Fitting a nanobody to an ArsR-type protein

The site on this target mixes oily side chains with acids, bases and polar backbone, spread across helices, strands and loops. A binder has to cover the greasy parts without burying a charge or hydrogen-bonding group that is left with no partner. The target is an HTH arsR-type domain-containing protein from Candidatus Tenderia electrophaga, and the binder is a nanobody. All structures and binding effects here come from computation, not from experiments.

Target sequence: MKSLGDALFTKTQQKVLGLLFNQPKMSFYTTEIMQLVNMGRGTVSRELDRLVATGVLKVSKKGNQIHYQADLNCPIYSELKSIVQKLSDFEDKYKRTSAQGISQTALKKLIKTYRINRLSLFGSAARGELSEDSDIDLLIEFENGQAPSLGEMIKLKDKFSRLFNGRNVDIATPTILNNPYRRKAIEKDMEVLYAA

Starting nanobody: EVQLVESGGGLVQTGGSLRLSCTASGSILNSFVSGWYRQVPGTQYELVAGIRKSGSIRYEDSVKGRFTISRDNAKNTLYLQMNSLKPEDTGMYYCAGLRLSTLRASWGQGTQVTVSS

The predicted pose of the binder on its target:
Amino acid sequence: MKSLGDALFTKTQQKVLGLLFNQPKMSFYTTEIMQLVNMGRGTVSRELDRLVATGVLKVSKKGNQIHYQADLNCPIYSELKSIVQKLSDFEDKYKRTSAQGISQTALKKLIKTYRINRLSLFGSAARGELSEDSDIDLLIEFENGQAPSLGEMIKLKDKFSRLFNGRNVDIATPTILNNPYRRKAIEKDMEVLYAA
Amino acid sequence: EVQLVESGGGLVQTGGSLRLSCTASGSILNSFVSGWYRQVPGTQYELVAGIRKSGSIRYEDSVKGRFTISRDNAKNTLYLQMNSLKPEDTGMYYCAGLRLSTLRASWGQGTQVTVSS
Repeated sequence: MKSLGDALFTKTQQKVLGLLFNQPKMSFYTTEIMQLVNMGRGTVSRELDRLVATGVLKVSKKGNQIHYQADLNCPIYSELKSIVQKLSDFEDKYKRTSAQGISQTALKKLIKTYRINRLSLFGSAARGELSEDSDIDLLIEFENGQAPSLGEMIKLKDKFSRLFNGRNVDIATPTILNNPYRRKAIEKDMEVLYAA
Repeated sequence: EVQLVESGGGLVQTGGSLRLSCTASGSILNSFVSGWYRQVPGTQYELVAGIRKSGSIRYEDSVKGRFTISRDNAKNTLYLQMNSLKPEDTGMYYCAGLRLSTLRASWGQGTQVTVSS
């Protein structure tokens, strides 16, 4: 799905401005920005330099680190913040997916192909337990409750495994929530990744 | 929406210790970075200590060796142990977390730390 932001801004502009103008009280150094927006150093550094030079961002130096922050003195600060927030609201449909290091394009294709209505992460991965061997537990709600066949579920499991960089993926459907002990545990940890 | 609640602030003499706590209503581990910020009134917020989802930890230079950040995943709680406190550590301390799915921060209400000479 093409976004309104794509018509007006480059991808780099949208990601960097989104990060900095959605929490203007925070500052970030280059490697943090690279990780959060999932972009290379050259691309990020050039954009940061341009935004500082034009007064959109300010820098501060503590020790040997340079930190970037939205500049409240930017002449169009309020307008830019409002635009960024509205564009971010448009993108909220795919909540939290960038932090998991997964392709948005691949995720959107799976959602469309398998008619997924809601996708949530739970278990150890949702808790941020940082073993490379950790299983990925997904709770998937399909449109109109129409789960794929057993064979298609095996294929879907494999496709999500590739999306999560080869990690083992277990797929649950909403019926897992019929058990009140499982429901309580899952809802405590659950993170929505997509909702129609 | 994640709610953050701080506790543990107070008045302490120079050289003393305090332990700040921050309890989150949602998983603390859903944040790219969770951390402690402080503010002297009329100034910018300053990162004091942060812990990433990966476990990687960063401290402001002025607090290294004196402050320790940690988290308890079972209690959904972030801690800041503050030792060898100095008057320049006085300020309002806020817990904050940057949510990975939205790239938006949640902030607590803050807890006052006052270090007397």

Residues are numbered sequentially along each chain, not by an antibody scheme. At the start, the binder's F32 in CDR1 lies against target Q35 and L36, while L98 in CDR3 meets target Q23, F28 and L36. In CDR2, R52 and R58 both pair with target E32, and the framework reaches target K25, M26 and K62. Each step mutates the current lead, initially this design, and is judged against it.

What does S54G do in CDR2? Predicted affinity is about unchanged. Neither serine nor glycine holds a steady contact with the target. The pose shifts, and the binder's R58 loses its salt bridge to target E32 while T102 and R104 pick up target D92. The starting design remains the current lead.

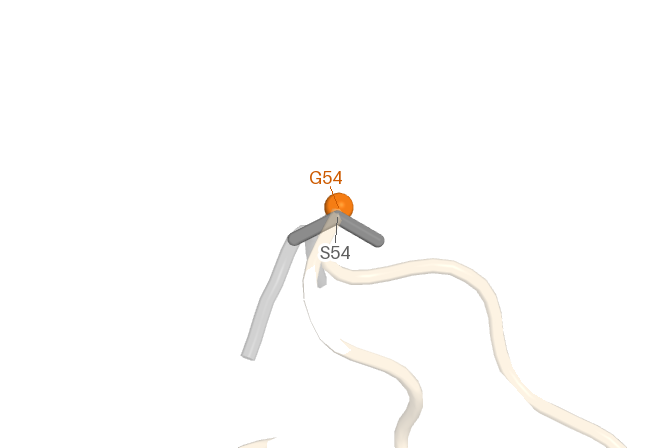
S54G, with the old binder laid onto the new pose and no target residue near enough to draw; close-ups show old side chains in gray, new ones in orange and target residues in blue. These views use one predicted model apiece and draw its polar contacts as dashes; the text follows the consensus of the predictions, so the two can differ.

How does F32Y + V33K + L103Q fare? Predicted affinity rises, and this becomes the current lead. Where valine had no steady contact, the binder's K33 forms a salt bridge with target E32, rests on F28 and hydrogen-bonds to the backbone of S27. Lysine suits such a spot, having a greasy stem and a charged tip. Binder Y32 lies against target E32 and L36. In CDR3, Q103 keeps the backbone bond to target Q23 and adds a hydrogen bond to the backbone of L36. The pose also moves, bringing framework Q44 to target A70 and L72, so no single mutation can take the credit.

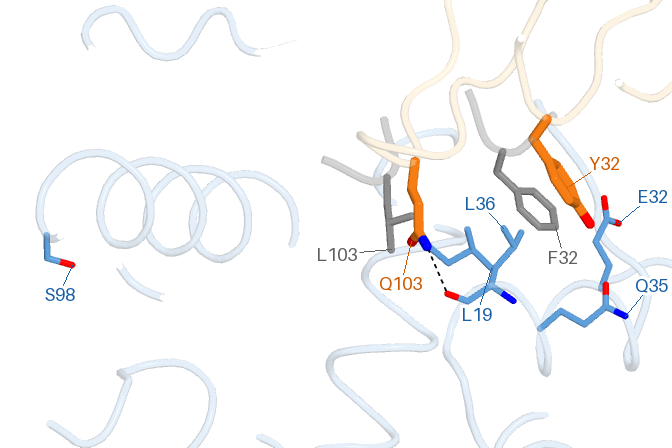
F32Y and L103Q with target L19, E32, Q35 and L36.

What happens with Y32D + G97L + L100F + A105V? The variant scores far below the current lead, and the model cannot place it reliably. Before mutation, binder Y32 covered target E32 and L36, A105 sat on target M26, and G97 and L100 only grazed the surface. An added acid and extra bulk in CDR3 are both plausible causes, which this step cannot separate.

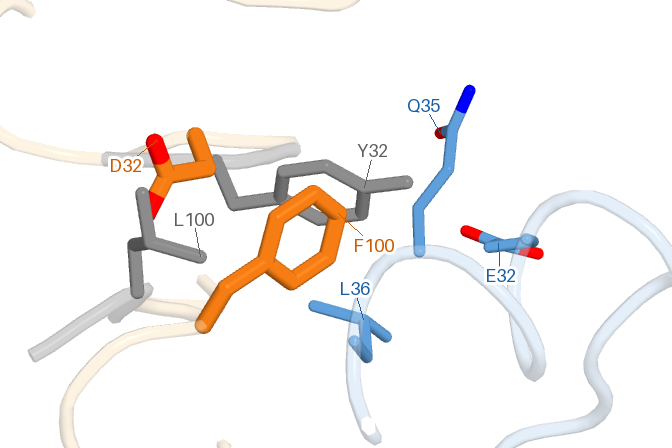
L100F and Y32D laid onto the earlier pose, with target E32, Q35 and L36.

And Y32D alone? Predicted affinity falls sharply, again with no dependable pose. Aspartate removes the ring that covered target L36 and would put a negative charge beside target E32, so lost packing and repulsion are likely reasons. This mutation is enough to account for the previous result, leaving the CDR3 mutations there unjudged.

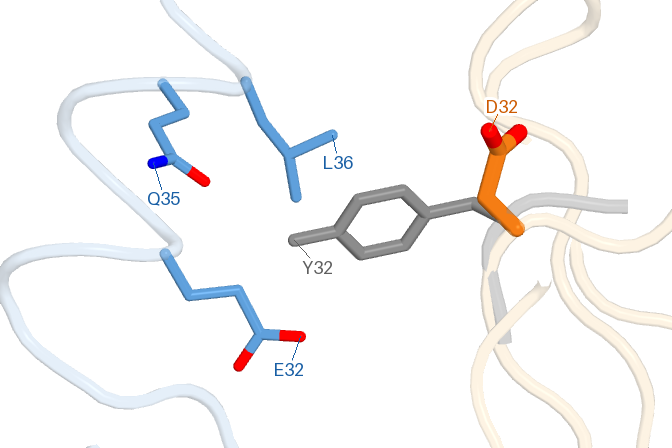
Y32D laid onto the earlier pose, with target E32, Q35 and L36.

What is the effect of R52T in CDR2? By the model, the variant is more likely to bind, and it becomes the current lead. Arginine formed a salt bridge with target E32, whereas threonine has no steady contact. As the pose adjusts, binder Q103 settles against target L36 and A105 regains a backbone bond to target Q23, lost in the second step. With binder K33 already serving target E32, the arginine may have been redundant and in the way.

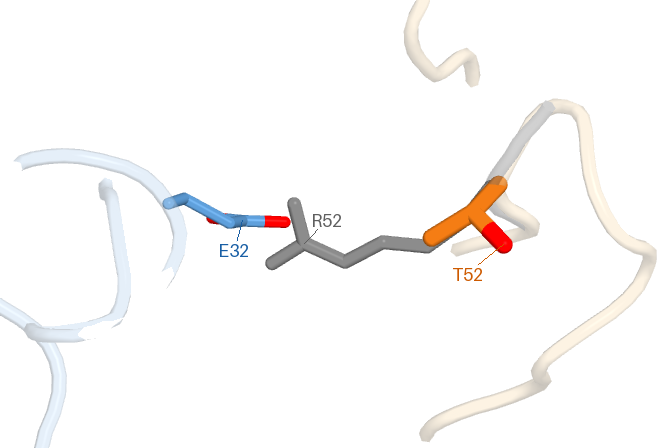
R52T, with the old binder laid onto the new pose beside target E32.

How does R104K in CDR3 compare? Predicted affinity falls, so arginine stays. Lysine keeps the salt bridge to target D92 but no longer lies against target N22, and a new hydrogen bond from binder S101 to target E191 does not make up the difference. Arginine's broad, flat tip apparently offers something beyond charge.

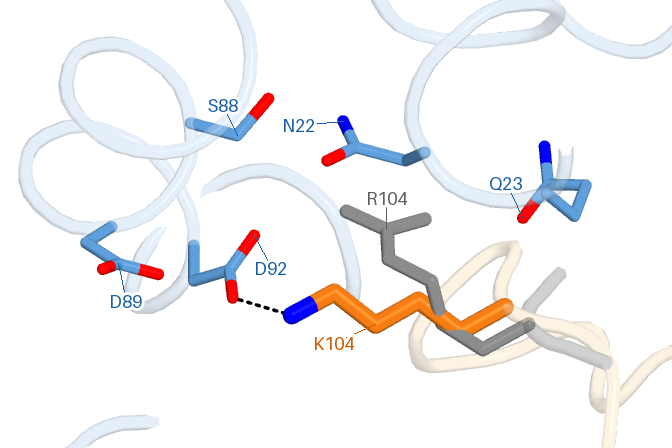
R104K with target N22, Q23, S88, D89 and D92.

What comes of K33F + R58M + R104S + A105S? This design scores far below the current lead and has no trustworthy pose. It gives up the binder's K33 and R104, the partners of target E32 and D92, and alters side chains that rested on target Y29, Q23 and M26. Losing those charge pairs is a reasonable explanation, though the blame cannot be divided.

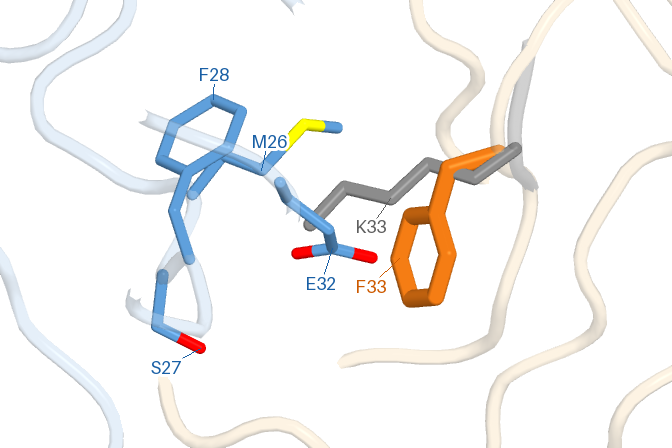
K33F laid onto the earlier pose, with target M26, S27, F28 and E32.

Where does S34A + L98F + R104K land? It scores about level with the current lead, which is kept. Binder F98 retains leucine's contacts with target Q23, M26, F28 and L36 and extends to L19. Binder K104, however, loses target N22 and D92, and the shifted pose breaks the salt bridge from framework E60 to target K62. Binder position 34, in CDR1, has no steady contact either way. Better packing may be offsetting the cost of lysine.

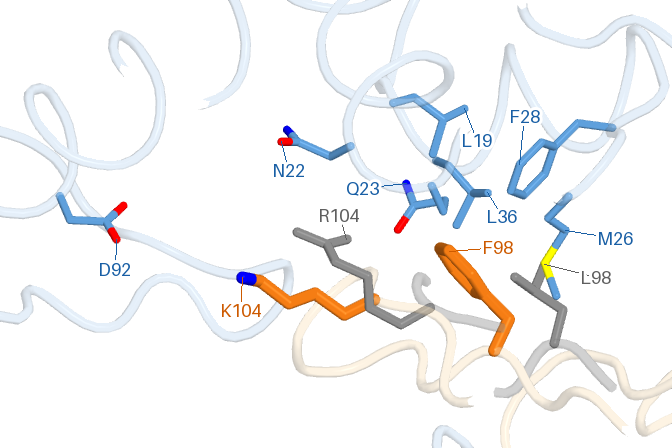
L98F and R104K with target L19, N22, Q23, M26, F28, L36 and D92.

What about Y32F + S34A + L98F + R99N? Predicted affinity rises, making this the current lead. Binder F98 again reaches target L19, this time with R104 in place. Binder F32 trades tyrosine's hydrogen bond to target Q35 for packing against it, and framework L47 comes to rest on target Y29. Binder R99 only brushed target K188, and neither N99 nor A34 makes a steady contact. Fuller coverage of the hydrophobic patch is an appealing explanation, but these mutations are not tested singly.

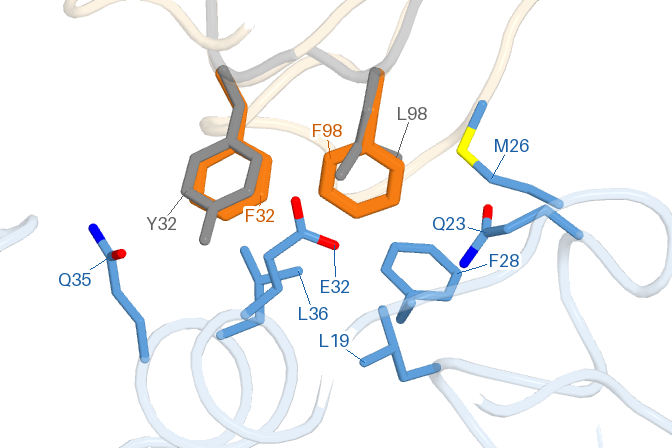
L98F and Y32F with target L19, Q23, M26, F28, E32, Q35 and L36.

How does the model judge K33R + K53R + Q103L + R104K? It finds the variant much less likely to bind. Binder R33 keeps the bonds to target S27 and E32 but loses the packing on M26 and F28. Binder L103 drops glutamine's hydrogen bonds to target Q23 and L36, and K104 lets go of target N22 and D92. Binder position 53 has no steady contact before or after. Even swaps that preserve charge can lose contacts, here in a shifted pose.

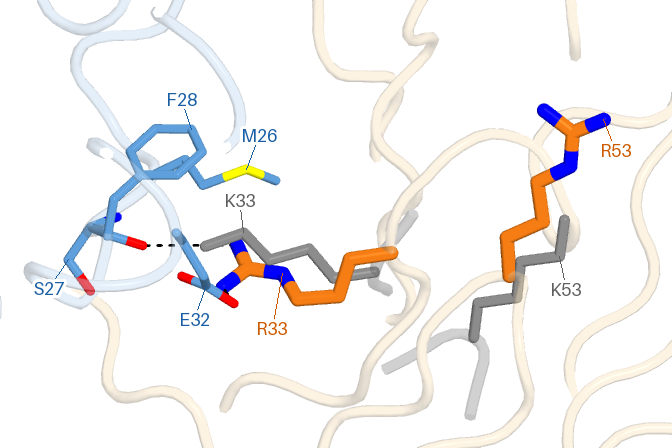
K33R and K53R with target M26, S27, F28 and E32.

What follows from F32W + L100E + A105V? Predicted affinity drops steeply, and no reliable pose emerges. The mutations enlarge the binder's ring beside target Q35 and L36, put an acid where leucine skimmed L36, and add branching where alanine met target Q23 and M26. Crowding or a misplaced charge could be responsible.

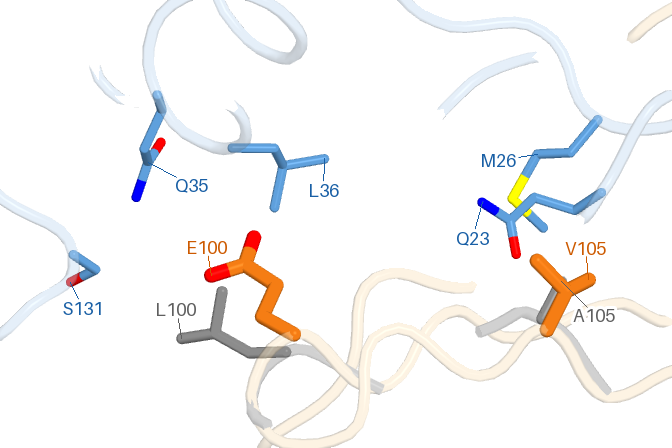
A105V and L100E laid onto the earlier pose, with target Q23, M26, Q35 and L36.

How does F32L + K33R + A105I turn out? It scores far below the current lead, without a convincing pose. The binder loses its ring over target L36, exchanges the lysine that lay along target M26 and F28, and gains bulk beside target Q23. Hydrophobicity and charge are broadly preserved, which suggests that shape matters.

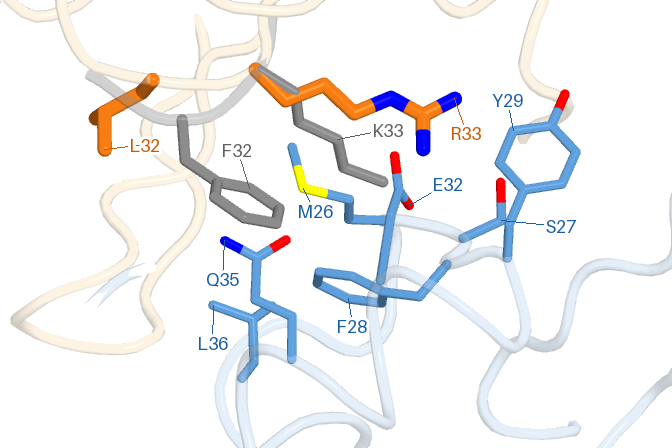
K33R and F32L laid onto the earlier pose, with target M26, S27, F28, Y29, E32, Q35 and L36.

What does F32Y + R58G + A96R + R104N bring? Predicted affinity falls a long way, and the pose is unresolved. Earlier leads carried Y32, so suspicion rests more on the others. Glycine strips the binder side chain that lay on target Y29 and Q65, asparagine removes the charge facing target D92, and R96 puts a large cation in CDR3 where alanine just reached target M26.

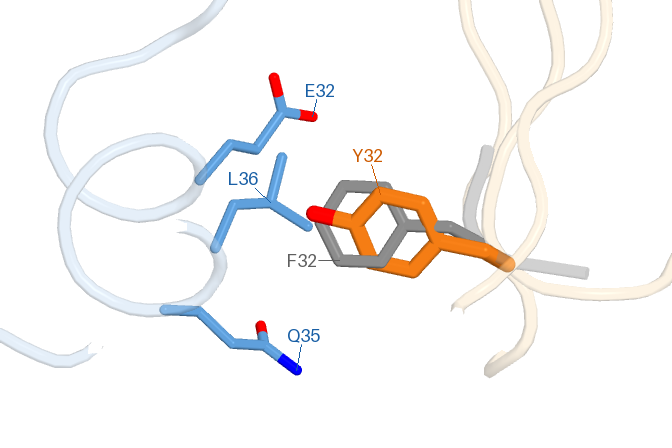
F32Y laid onto the earlier pose, with target E32, Q35 and L36.

What does A105Y do by itself? The nanobody becomes far less likely to bind, by the model, which finds no firm placement for it. Binder A105 nestled against target Q23 and M26 while its backbone bonded to Q23. A tyrosine ring probably cannot fit without prying CDR3 away. That also casts suspicion on the valine and isoleucine tried here in combinations.

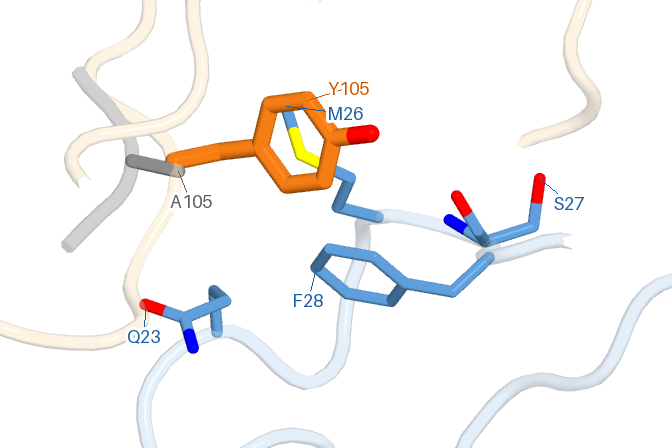
A105Y laid onto the earlier pose, with target Q23, M26, S27 and F28.

How does F32R + R58N + R104Y perform? It scores far below the current lead. Binder R32 leaves target E32, Q35 and L36, and Y104 abandons target N22 and D92, each making only glancing contact elsewhere. Binder N58 gives up target Y29 but hydrogen-bonds to Q65. In the shifted pose, binder K33 slips off target M26 and F98 off L19. New contacts at the edge seem poor compensation for a loosened center.

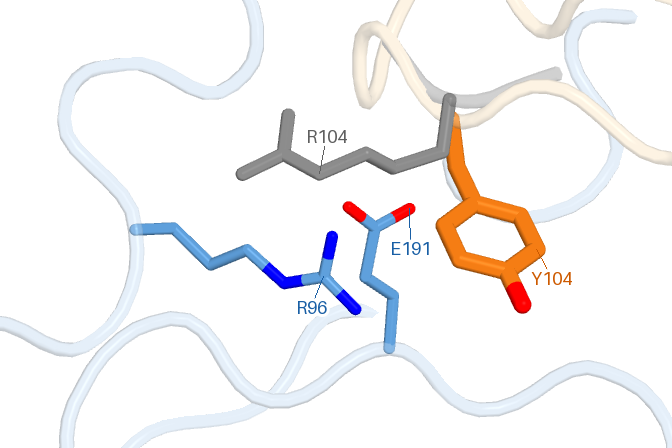
R104Y, with the old binder laid onto the new pose, and target R96 and E191.

What is the result of F32V + K33R + T52N + F98L? Predicted affinity falls heavily, with no credible pose. The binder loses both rings that flanked target L36, along with the lysine against F28, while T52 had scarcely reached target E32. Leucine served at binder position 98 in earlier leads, so the CDR1 mutations are likelier causes, though none is isolated.

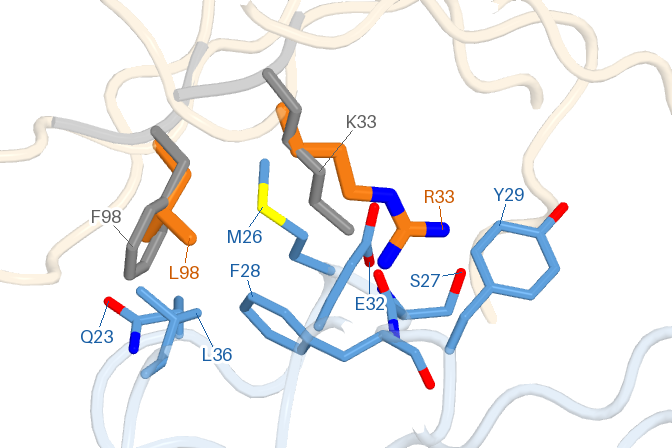
K33R and F98L laid onto the earlier pose, with target Q23, M26, S27, F28, Y29, E32 and L36.

The best design comes from the ninth step and carries V33K + S34A + R52T + L98F + R99N + L103Q, with position 32 back to phenylalanine. It scores far above the start, and its interface is predicted with confidence.

Final nanobody: EVQLVESGGGLVQTGGSLRLSCTASGSILNSFKAGWYRQVPGTQYELVAGITKSGSIRYEDSVKGRFTISRDNAKNTLYLQMNSLKPEDTGMYYCAGFNLSTQRASWGQGTQVTVSS

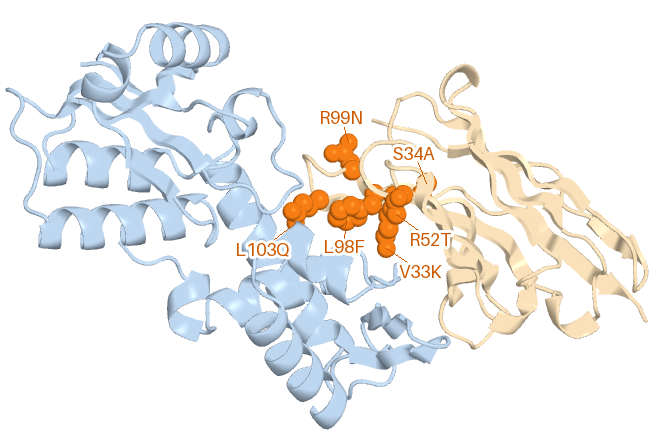
The final complex, with the target in pale blue, the binder in pale orange and side chains that differ from the start as orange spheres.

The predictions favor a binder that covers target L19, M26, F28 and L36 and satisfies the polar groups around them. That means phenylalanine or tyrosine at binder position 32 and a large hydrophobe at 98, with phenylalanine reaching farthest. The best design also has lysine at 33 for target E32 and the S27 backbone, and glutamine at 103 for the L36 backbone, both introduced in combination. The framework completes the interface, with Y37, Y45 and W107 around target K25 and M26, Q44 at target Q69 to L72, and E60 paired with target K62.

Single mutations give the firmest predicted preferences: threonine over arginine at binder position 52, arginine over lysine at 104, and alanine over tyrosine at 105. The model argues for avoiding an acid at binder position 32 and bulk at 105, and for caution with arginine at 33, which appears only in poorly scoring combinations.